An antibody Fv against the putative heat shock protein HspR

The starting design is an antibody Fv, a VH domain paired with a VL domain, that sits against a largely helical face of its target, the putative heat shock protein HspR from the Terrabacteria group. All structures and outcomes here are computed predictions, and real binding may differ.

Target sequence: MNRPAATEPWFSIGVVARMVNLHPQTLRLYERVGLIAPARSPGNVRLYSESDVERLHKICRLTDELGVNLAAVEVIMRLTDTIEQLQREIETMKAMCEEWKRPGRSGEVTPNTGEEAQ

Starting design: VH: QVQLQQSGPRLVRPSQTLSLTCAISGDSVSSIKAAWSWIRQSPSRGLEWLGRTIYRSGWINDYAVSVKSRITVNPDTSRNQFTLQLNSVTPEDTALYYCARIYHKFDGNNIDTSFYWGQGTLVTVSS VL: QSALTQPASVSGSPGQSITISCTGTSSDGEELDFVNWYQQHPDKAPKVLLYEVSKRASGVSSRFSGSKSGNTASLTISGLQAEDQADYHCSSDSDDGLEVFGGGTKLTVL

Predicted complex (target, then binder):
């Protein structure tokens, strides 16, 4: 059986609650306040991805292991989300730059006739 | 201080569409800390939650099963408001309609929730 | 009928304590973990008293308290006063994000 992608919604709320050692009502509260955003099935059932579970583990580590209050956790997670968004945009820009160099002009071209690839 | 100002017709004919607007001041309809709801009240049914809209990475709408086939809640960021649209109304849709804001504020290790209801709009559905 | 059952009416004398119940349909009471309580005077919008079973909304007197046992949530009003005469509603949040109200309870202060 193929492993689902990390962003694929797979786990029910009950399963996730056990995986992260939280009460399902805590997971519902976290969703209400925007700390997590699980997907919904066509039947409107919450489904969590591996990425959602990792996000919950990060939240729990901040609160339980590092003593960060929940208000600060919300700010940290929002800032982390922004950083990840910007990193994805940078990777997209890098990919577009590599496409601009097109493989038909591979790195085998003579060094004195053109600009460096990169 | 948030304020919700409701507007819309007070008389609607059966089979038509009921449309109400809730204008927001003191907050943004796209606030990730807020949920925007419609509730109605009638003598026969009491209070009845109809639906809500919330903003996350996009708009998420939830609707009561009893009206799901007829209801739409539309946020409007340019006018800072949200609307209720209820299609194919019958006299049983006669009610006092409220819009409401539910707001979650982080305070240390606590999440404080506040509730604000609009003034209410009595809508009568009759010939 | 609503999914939450409240008594149609309750009464009490000034100074007494009264309790209004809100009973869910599930045997374990999980639907009531997010119970809200509202007070509504005639011709007024409902005002939240309690949320998440027992948390008091800002500005609400400590005379109002809430609890939950099994599939029943309770609102208790201690030191009953004339201005407490109103309708009281409970609500709960389901697993699929839908909210349900109880039928309401009319409190009469004798």
């Amino acid at each position: 059986m193929n492993r689902p992608a990390a962003t694929e919604p797979w786990f029910s709320i009950g399963v996730v609650a056990r995986m992260v050692n939280l009460h399902p009502q805590t997971l519902r509260l976290y969703e209400r306040v925007g700390l997590i955003a699980p997907a919904r099935s066509p039947g409107n059932v919450r489904l969590y991805s591996e990425s959602d579970v990792e996000r919950l583990h990060k939240i729990c580590r901040l609160t339980d292991e590092l003593g960060v209050n929940l208000a600060a956790v919300e700010v940290i997670m929002r800032l982390t989300d922004t950083i990840e968004q910007l990193q994805r945009e940078i990777e997209t820009m890098k990919a577009m730059c590599e496409e601009w160099k097109r493989p038909g002009r591979s790195g085998e071209v003579t060094p004195n006739t053109g600009e460096e690839a990169q | 201080q948030v304020q919700l100002q409701q507007s819309g017709p007070r008389l609607v004919r059966p089979s038509q569409t009921l449309s109400l607007t809730c204008a927001i001041s003191g907050d943004s309809v796209s606030s990730i800390k807020a949920a925007w709801s419609w509730i109605r009240q009638s003598p026969s049914r009491g209070l009845e939650w109809l639906g809500r809209t919330i903003y996350r990475s996009g708009w998420i709408n939830d609707y009561a099963v009893s009206v799901k086939s007829r209801i739409t809640v539309n946020p409007d960021t340019s006018r800072n408001q949200f609307t209720l649209q209820l299609n194919s109304v019958t006299p049983e849709d006669t009610a006092l309609y409220y819009c409401a804001r539910i707001y979650h504020k982080f305070d240390g290790n606590n999440i404080d929730t506040s509730f604000y209801w609009g003034q209410g709009t009595l809508v009568t559905v009759s010939s | 009928q609503s999914a939450l059952t409240q008594p149609a009416s309750v009464s009490g004398s000034p100074g007494q304590s009264i309790t209004i119940s809100c009973t869910g349909t599930s045997s374990d009471g999980e639907e009531l973990d997010f119970v809200n309580w509202y007070q509504q005077h005639p011709d007024k919008a409902p005002k939240v008293l309690l949320y998440e079973v027992s948390k008091r909304a800002s500005g609400v007197s400590s005379r109002f308290s809430g609890s939950k046992s099994g599939n029943t949530a309770s609102l208790t009003i201690s030191g009953l006063q004339a201005e407490d005469q109103a309708d009281y509603h409970c609500s709960s949040d389901s697993d699929d994000g839908l909210e349900v109200f109880g039928g309401g309870t009319k409190l009469t202060v004798l």

Residues are numbered sequentially along each chain, with no antibody numbering scheme. Binder residues carry a VH or VL label, and the rest belong to the target.

CDR-H3, the third binding loop of VH, lies on a hydrophobic patch formed by target L29, V33, L35, L70 and A71, and hydrogen bonds to the backbone there. Beside it, CDR-H2 reaches the end of a helix near target G34. VL faces a more polar surface, with CDR-L1 against target Q25, L29 and R32, and the aspartate-rich CDR-L3 among target R28, R32, R40 and R46.

The first variant is VH I111V. This CDR-H3 isoleucine rests against target L29 and V33, and valine keeps its branched shape with one carbon fewer. The mutation is predicted to impair binding, and the starting design is kept. The variant cannot be placed on the target with confidence, so its contacts are unknown, but a shorter side chain plausibly leaves a gap against the hydrophobic patch.

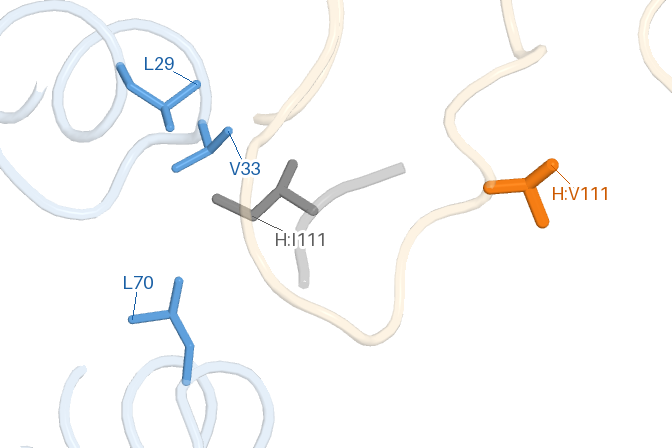
VH I111V is overlaid on the starting pose, with the old side chain in gray, the new one in orange, and target L29, V33 and L70 in blue. Dashes in these pictures mark polar contacts in a single prediction; the text counts only contacts that most of the models share.

Next comes VH N109Y/VL D33S. In CDR-H3, VH N109 lies against target N69 and hydrogen bonds to the backbone of L70, while in CDR-L1, VL D33 touches target Q25. The calculation disfavors the pair, and neither mutation is kept. No reliable pose emerges. A bulky tyrosine would probably struggle to reproduce the asparagine's short-range hydrogen bond, although the serine could also be responsible.

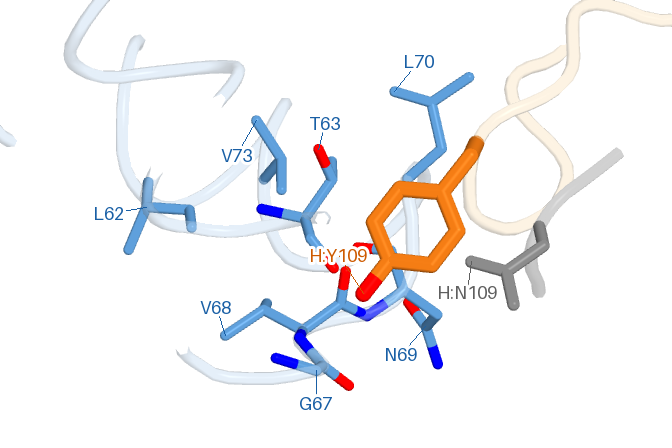
VH N109Y is overlaid on the starting pose near target V68, N69 and L70.

VH N109M/VL F34Q changes the same asparagine together with a CDR-L1 phenylalanine that lies across target Q25, L29 and R32. This combination is predicted to destabilize the complex and is dropped. Its binding geometry is uncertain. Methionine has no side-chain hydrogen bond donor, and glutamine replaces a broad ring with a flexible polar group, so either mutation could account for the loss.

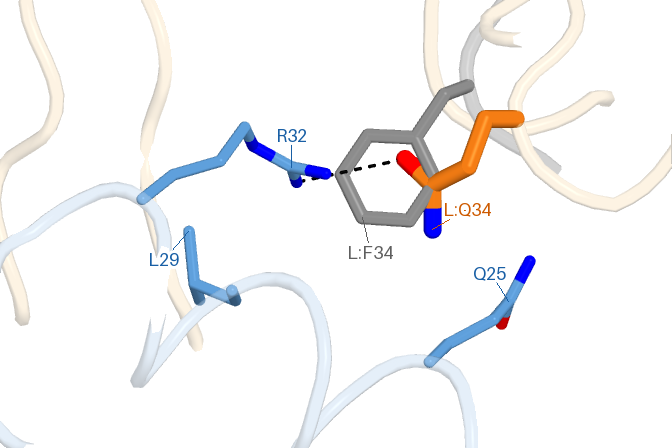
VL F34Q is shown with target Q25, L29 and R32.

VL S94D adds another acid to CDR-L3, at a serine that only grazes target R28. Predicted binding is essentially unchanged, and the serine stays. The aspartate makes no consistent contact with the target, which suggests that being near an arginine is of little use unless the side chain can actually pair with it.

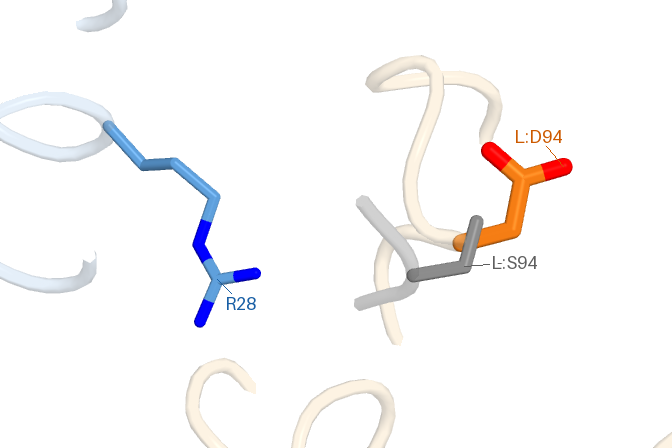
VL S94D is shown beside target R28.

VH R56F/VL D96Y puts aromatic rings in place of two charged residues. VH R56, in CDR-H2, hydrogen bonds to the backbone of target E31 and R32 and leans on G34. VL D96, in CDR-L3, uses its own backbone to bond to target R40 and N44. The modelled interface deteriorates, leaving the starting design as the best design so far. There is no dependable structure to inspect. Phenylalanine cannot make the arginine's hydrogen bonds, but its effect cannot be separated from that of the tyrosine.

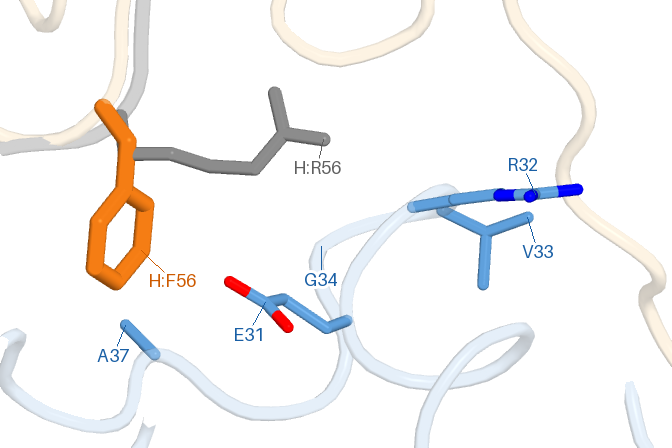
VH R56F is overlaid on the starting pose with target E31, R32, V33, G34 and A37.

VL F34R places a positive charge where the phenylalanine ring covers target Q25, L29 and R32. It is predicted to diminish binding and is set aside. The arginine's position is unresolved, but the likely problem is twofold: target L29 loses a hydrophobic partner, and the new charge arrives on a helix that already presents R28 and R32.

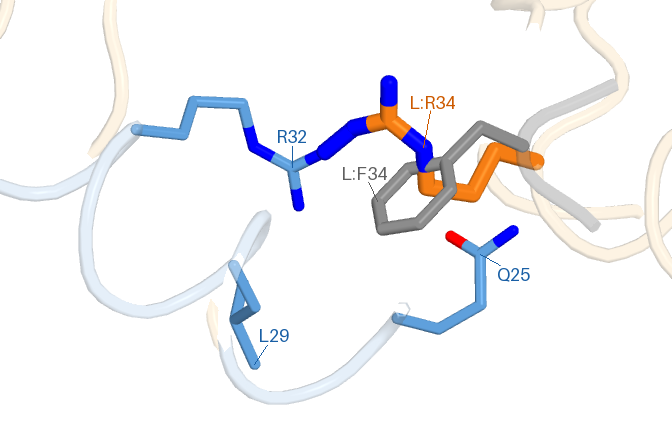
VL F34R is shown with target Q25, L29 and R32.

VH N109G removes the side chain that touches target N69 and bonds to the backbone of L70. The calculation disfavors it, so the asparagine remains. Although no trustworthy pose results, this variant isolates the position, and it suggests that the side chain's contacts matter. Glycine may also make the loop more flexible and harder to hold in its bound shape.

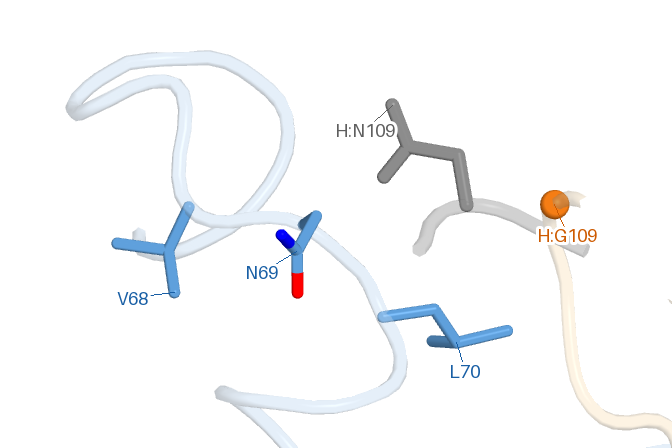
VH N109G is overlaid on the starting pose beside target V68, N69 and L70.

VH F106W enlarges the CDR-H3 ring that nestles among target V33, L35, L70, A71 and E74. The mutation is predicted to destabilize the complex and is not retained. The calculation does not settle on a bound arrangement. A reasonable inference is that phenylalanine already fills this space between helices, leaving too little room for tryptophan's double ring.

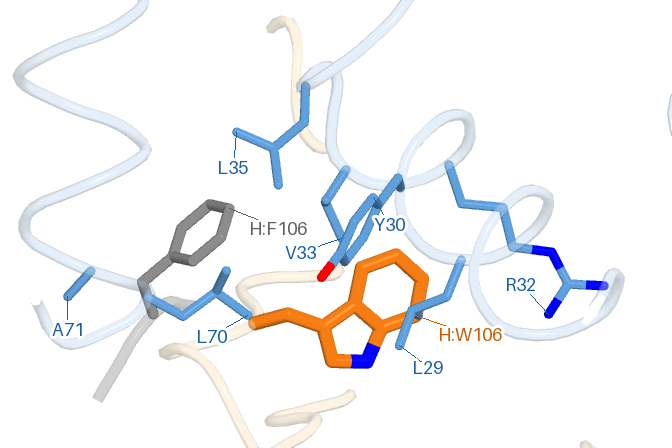
VH F106W is overlaid on the starting pose among target residues including V33, L35, L70 and A71.

VH R56T shortens the CDR-H2 side chain that reaches the backbone of target E31 and R32 and rests on G34. It is predicted to impair binding, and the starting design again stands. The new contacts cannot be read reliably. Backbone carbonyls near the end of a helix are good partners for arginine, and threonine is probably too short to reach them, besides lacking the positive charge.

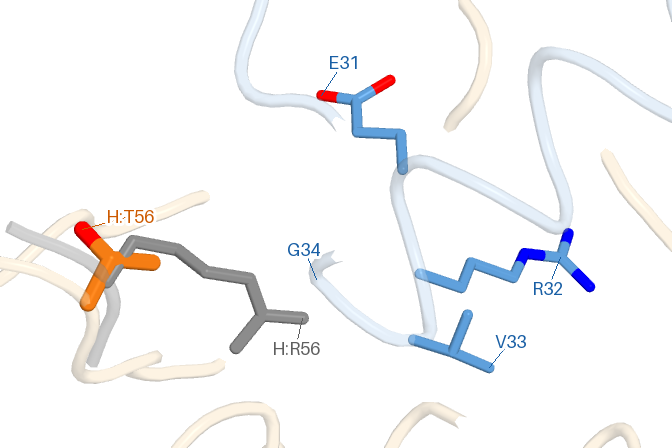
VH R56T is overlaid on the starting pose with target E31, R32, V33 and G34.

VL G97D gives an acidic side chain to a CDR-L3 glycine that only brushes target R46. It is predicted to boost binding greatly, and this variant becomes the best design so far. The aspartate hydrogen bonds to target N44. Contacts also shift in CDR-H2: VH R52 gains hydrogen bonds to the backbone of target E31 and R32, VH I60 comes to rest on A37, and VH R56 gives up its bond to the R32 backbone. The benefit may therefore come from a better seating of the whole Fv as well as the new bond, with the negative charge suiting an arginine-rich neighborhood.

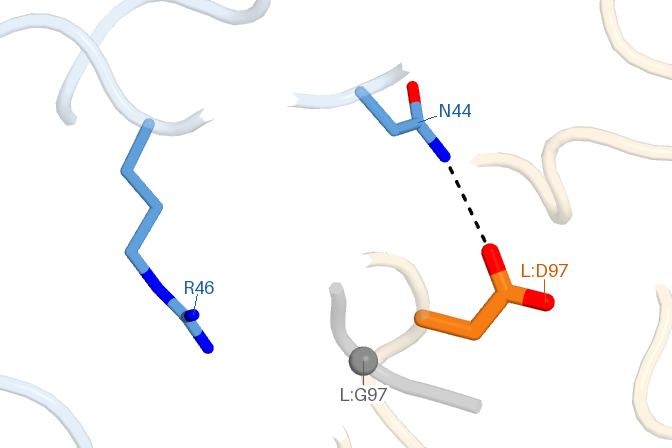
VL G97D is shown with target N44 and R46.

On that background comes VH G108W/VL F34Q. VH G108 makes backbone-to-backbone hydrogen bonds from CDR-H3 to target L70 and A71, and VL F34 covers the helix around target L29. The modelled interface deteriorates sharply, and both mutations are discarded. No convincing pose remains. Glycine may be what lets the two backbones approach so closely, but VL F34Q also appeared in an earlier disfavored pair, so the tryptophan cannot take sole blame.

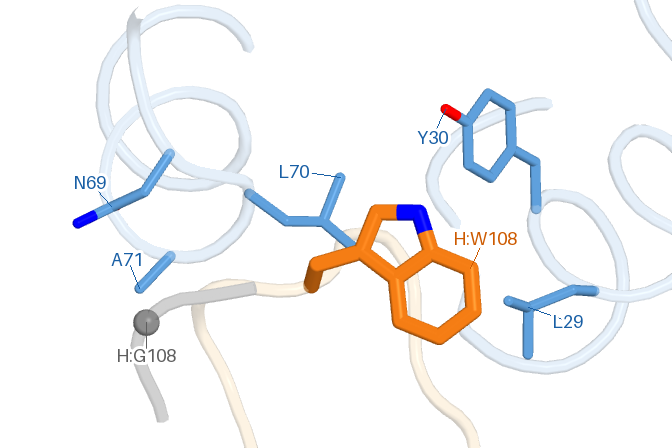
VH G108W is overlaid on the earlier design's pose near target L29, Y30, N69, L70 and A71.

VL D96T alters the CDR-L3 residue whose backbone bonds to target R40 and N44. The calculation favors it, and it joins VL G97D in the best design so far. Threonine preserves those bonds and also fits against target N44, while the backbone of VL S94 gains a hydrogen bond to R46. The aspartate had formed no salt bridge, so trading its charge for a compact group that packs well seems a useful exchange.

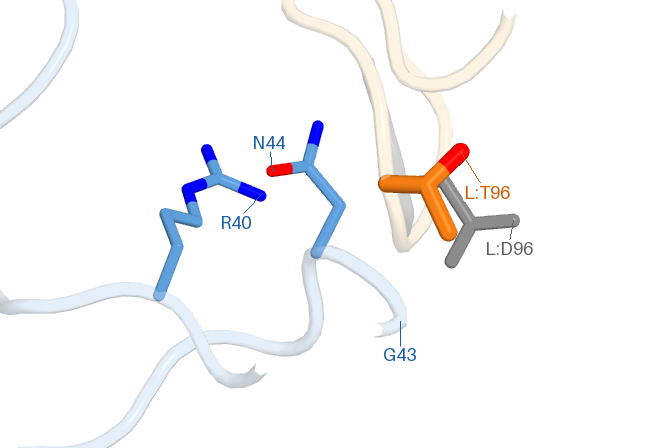
VL D96T is shown with target R40, G43 and N44.

VH I54L/H104F changes two loops. VH I54, in CDR-H2, has only a glancing contact with target G34, and VH H104, in CDR-H3, currently rests on V33. The pair is predicted to improve binding, and both mutations are carried forward. The leucine just skims target V33 and G34, whereas the phenylalanine presses against R32 and V33. Elsewhere, VH S57 picks up a contact with target D81. A less polar ring plausibly suits the valine and the hydrocarbon stem of the arginine, but neither mutation is tested alone, so the gain belongs to the pair.

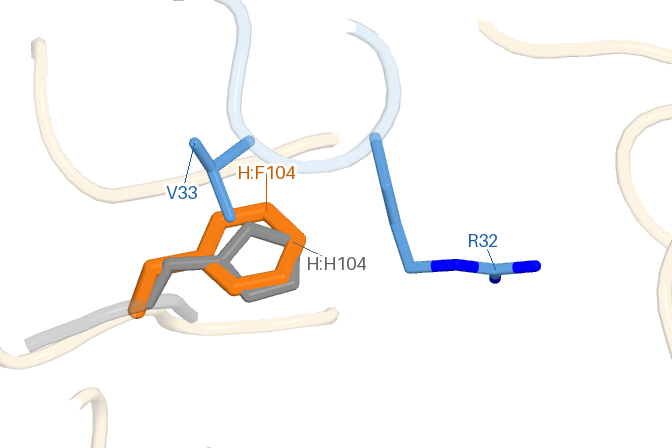
VH H104F is shown beside target R32 and V33.

VH N109D/VL F34Y swaps two residues for close relatives. VH N109 still contacts target N69 and the L70 backbone, and VL F34 now spans Q25, R28, L29 and R32. The calculation finds little difference, and the variant is not adopted. Aspartate keeps the asparagine's contacts, but tyrosine packs only against target R32. Target R28 also loses a hydrogen bond with the backbone of VL E30 and a salt bridge with VL D33. Similar shapes may explain the tolerance, though the contacts do not show why these losses cost so little.

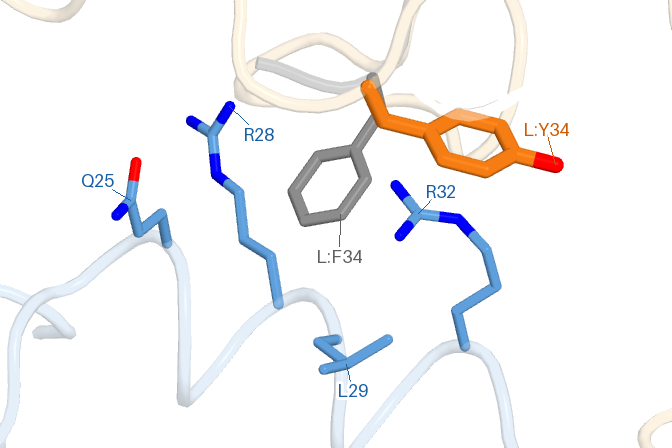
VL F34Y is shown with target Q25, R28, L29 and R32.

VH N61E introduces an acid at a CDR-H2 position that has no lasting contact with the target. Predicted binding stays about the same, and the asparagine is kept. The glutamate finds no regular partner either, which probably explains the neutral result.

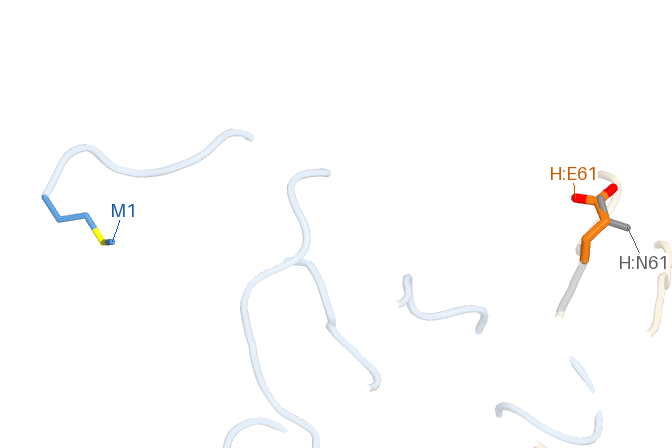
VH N61E is shown with target M1.

The best design overall carries VH I54L/H104F and VL D96T/G97D, and it is predicted to bind far better than the starting design.

Final design: VH: QVQLQQSGPRLVRPSQTLSLTCAISGDSVSSIKAAWSWIRQSPSRGLEWLGRTLYRSGWINDYAVSVKSRITVNPDTSRNQFTLQLNSVTPEDTALYYCARIYFKFDGNNIDTSFYWGQGTLVTVSS VL: QSALTQPASVSGSPGQSITISCTGTSSDGEELDFVNWYQQHPDKAPKVLLYEVSKRASGVSSRFSGSKSGNTASLTISGLQAEDQADYHCSSDSDTDLEVFGGGTKLTVL

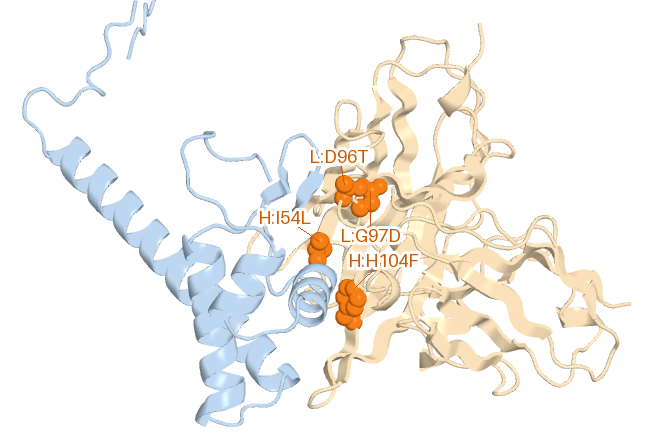
The final complex is shown with the target in pale blue, the binder in pale orange, and the side chains that differ from the start as orange spheres.

Against this target, the predictions favor a CDR-H3 closely fitted to the hydrophobic patch around L29, V33, L70 and A71. That means phenylalanine over the larger tryptophan at VH 106, and isoleucine over the smaller valine at VH 111. Phenylalanine at VH 104 is favored in company with leucine at VH 54. Where the loop meets the target backbone, the safest choices are glycine at VH 108, although it was changed only in a pair, and a short hydrogen-bonding side chain at VH 109, where aspartate appears tolerated in place of asparagine.

Around that core, the predictions favor arginine at VH 56, which joins VH R52 in bonding to the backbone at the end of the target helix. VL 34 is best left aromatic and free of positive charge. In CDR-L3, VL D93 pairs with target R28 and R46, while threonine at VL 96 and aspartate at VL 97 engage N44, the aspartate giving the largest predicted gain. Extra acids with no partner in reach bring no predicted benefit, and mutations that strip away the hydrogen bonds to the target backbone are best avoided.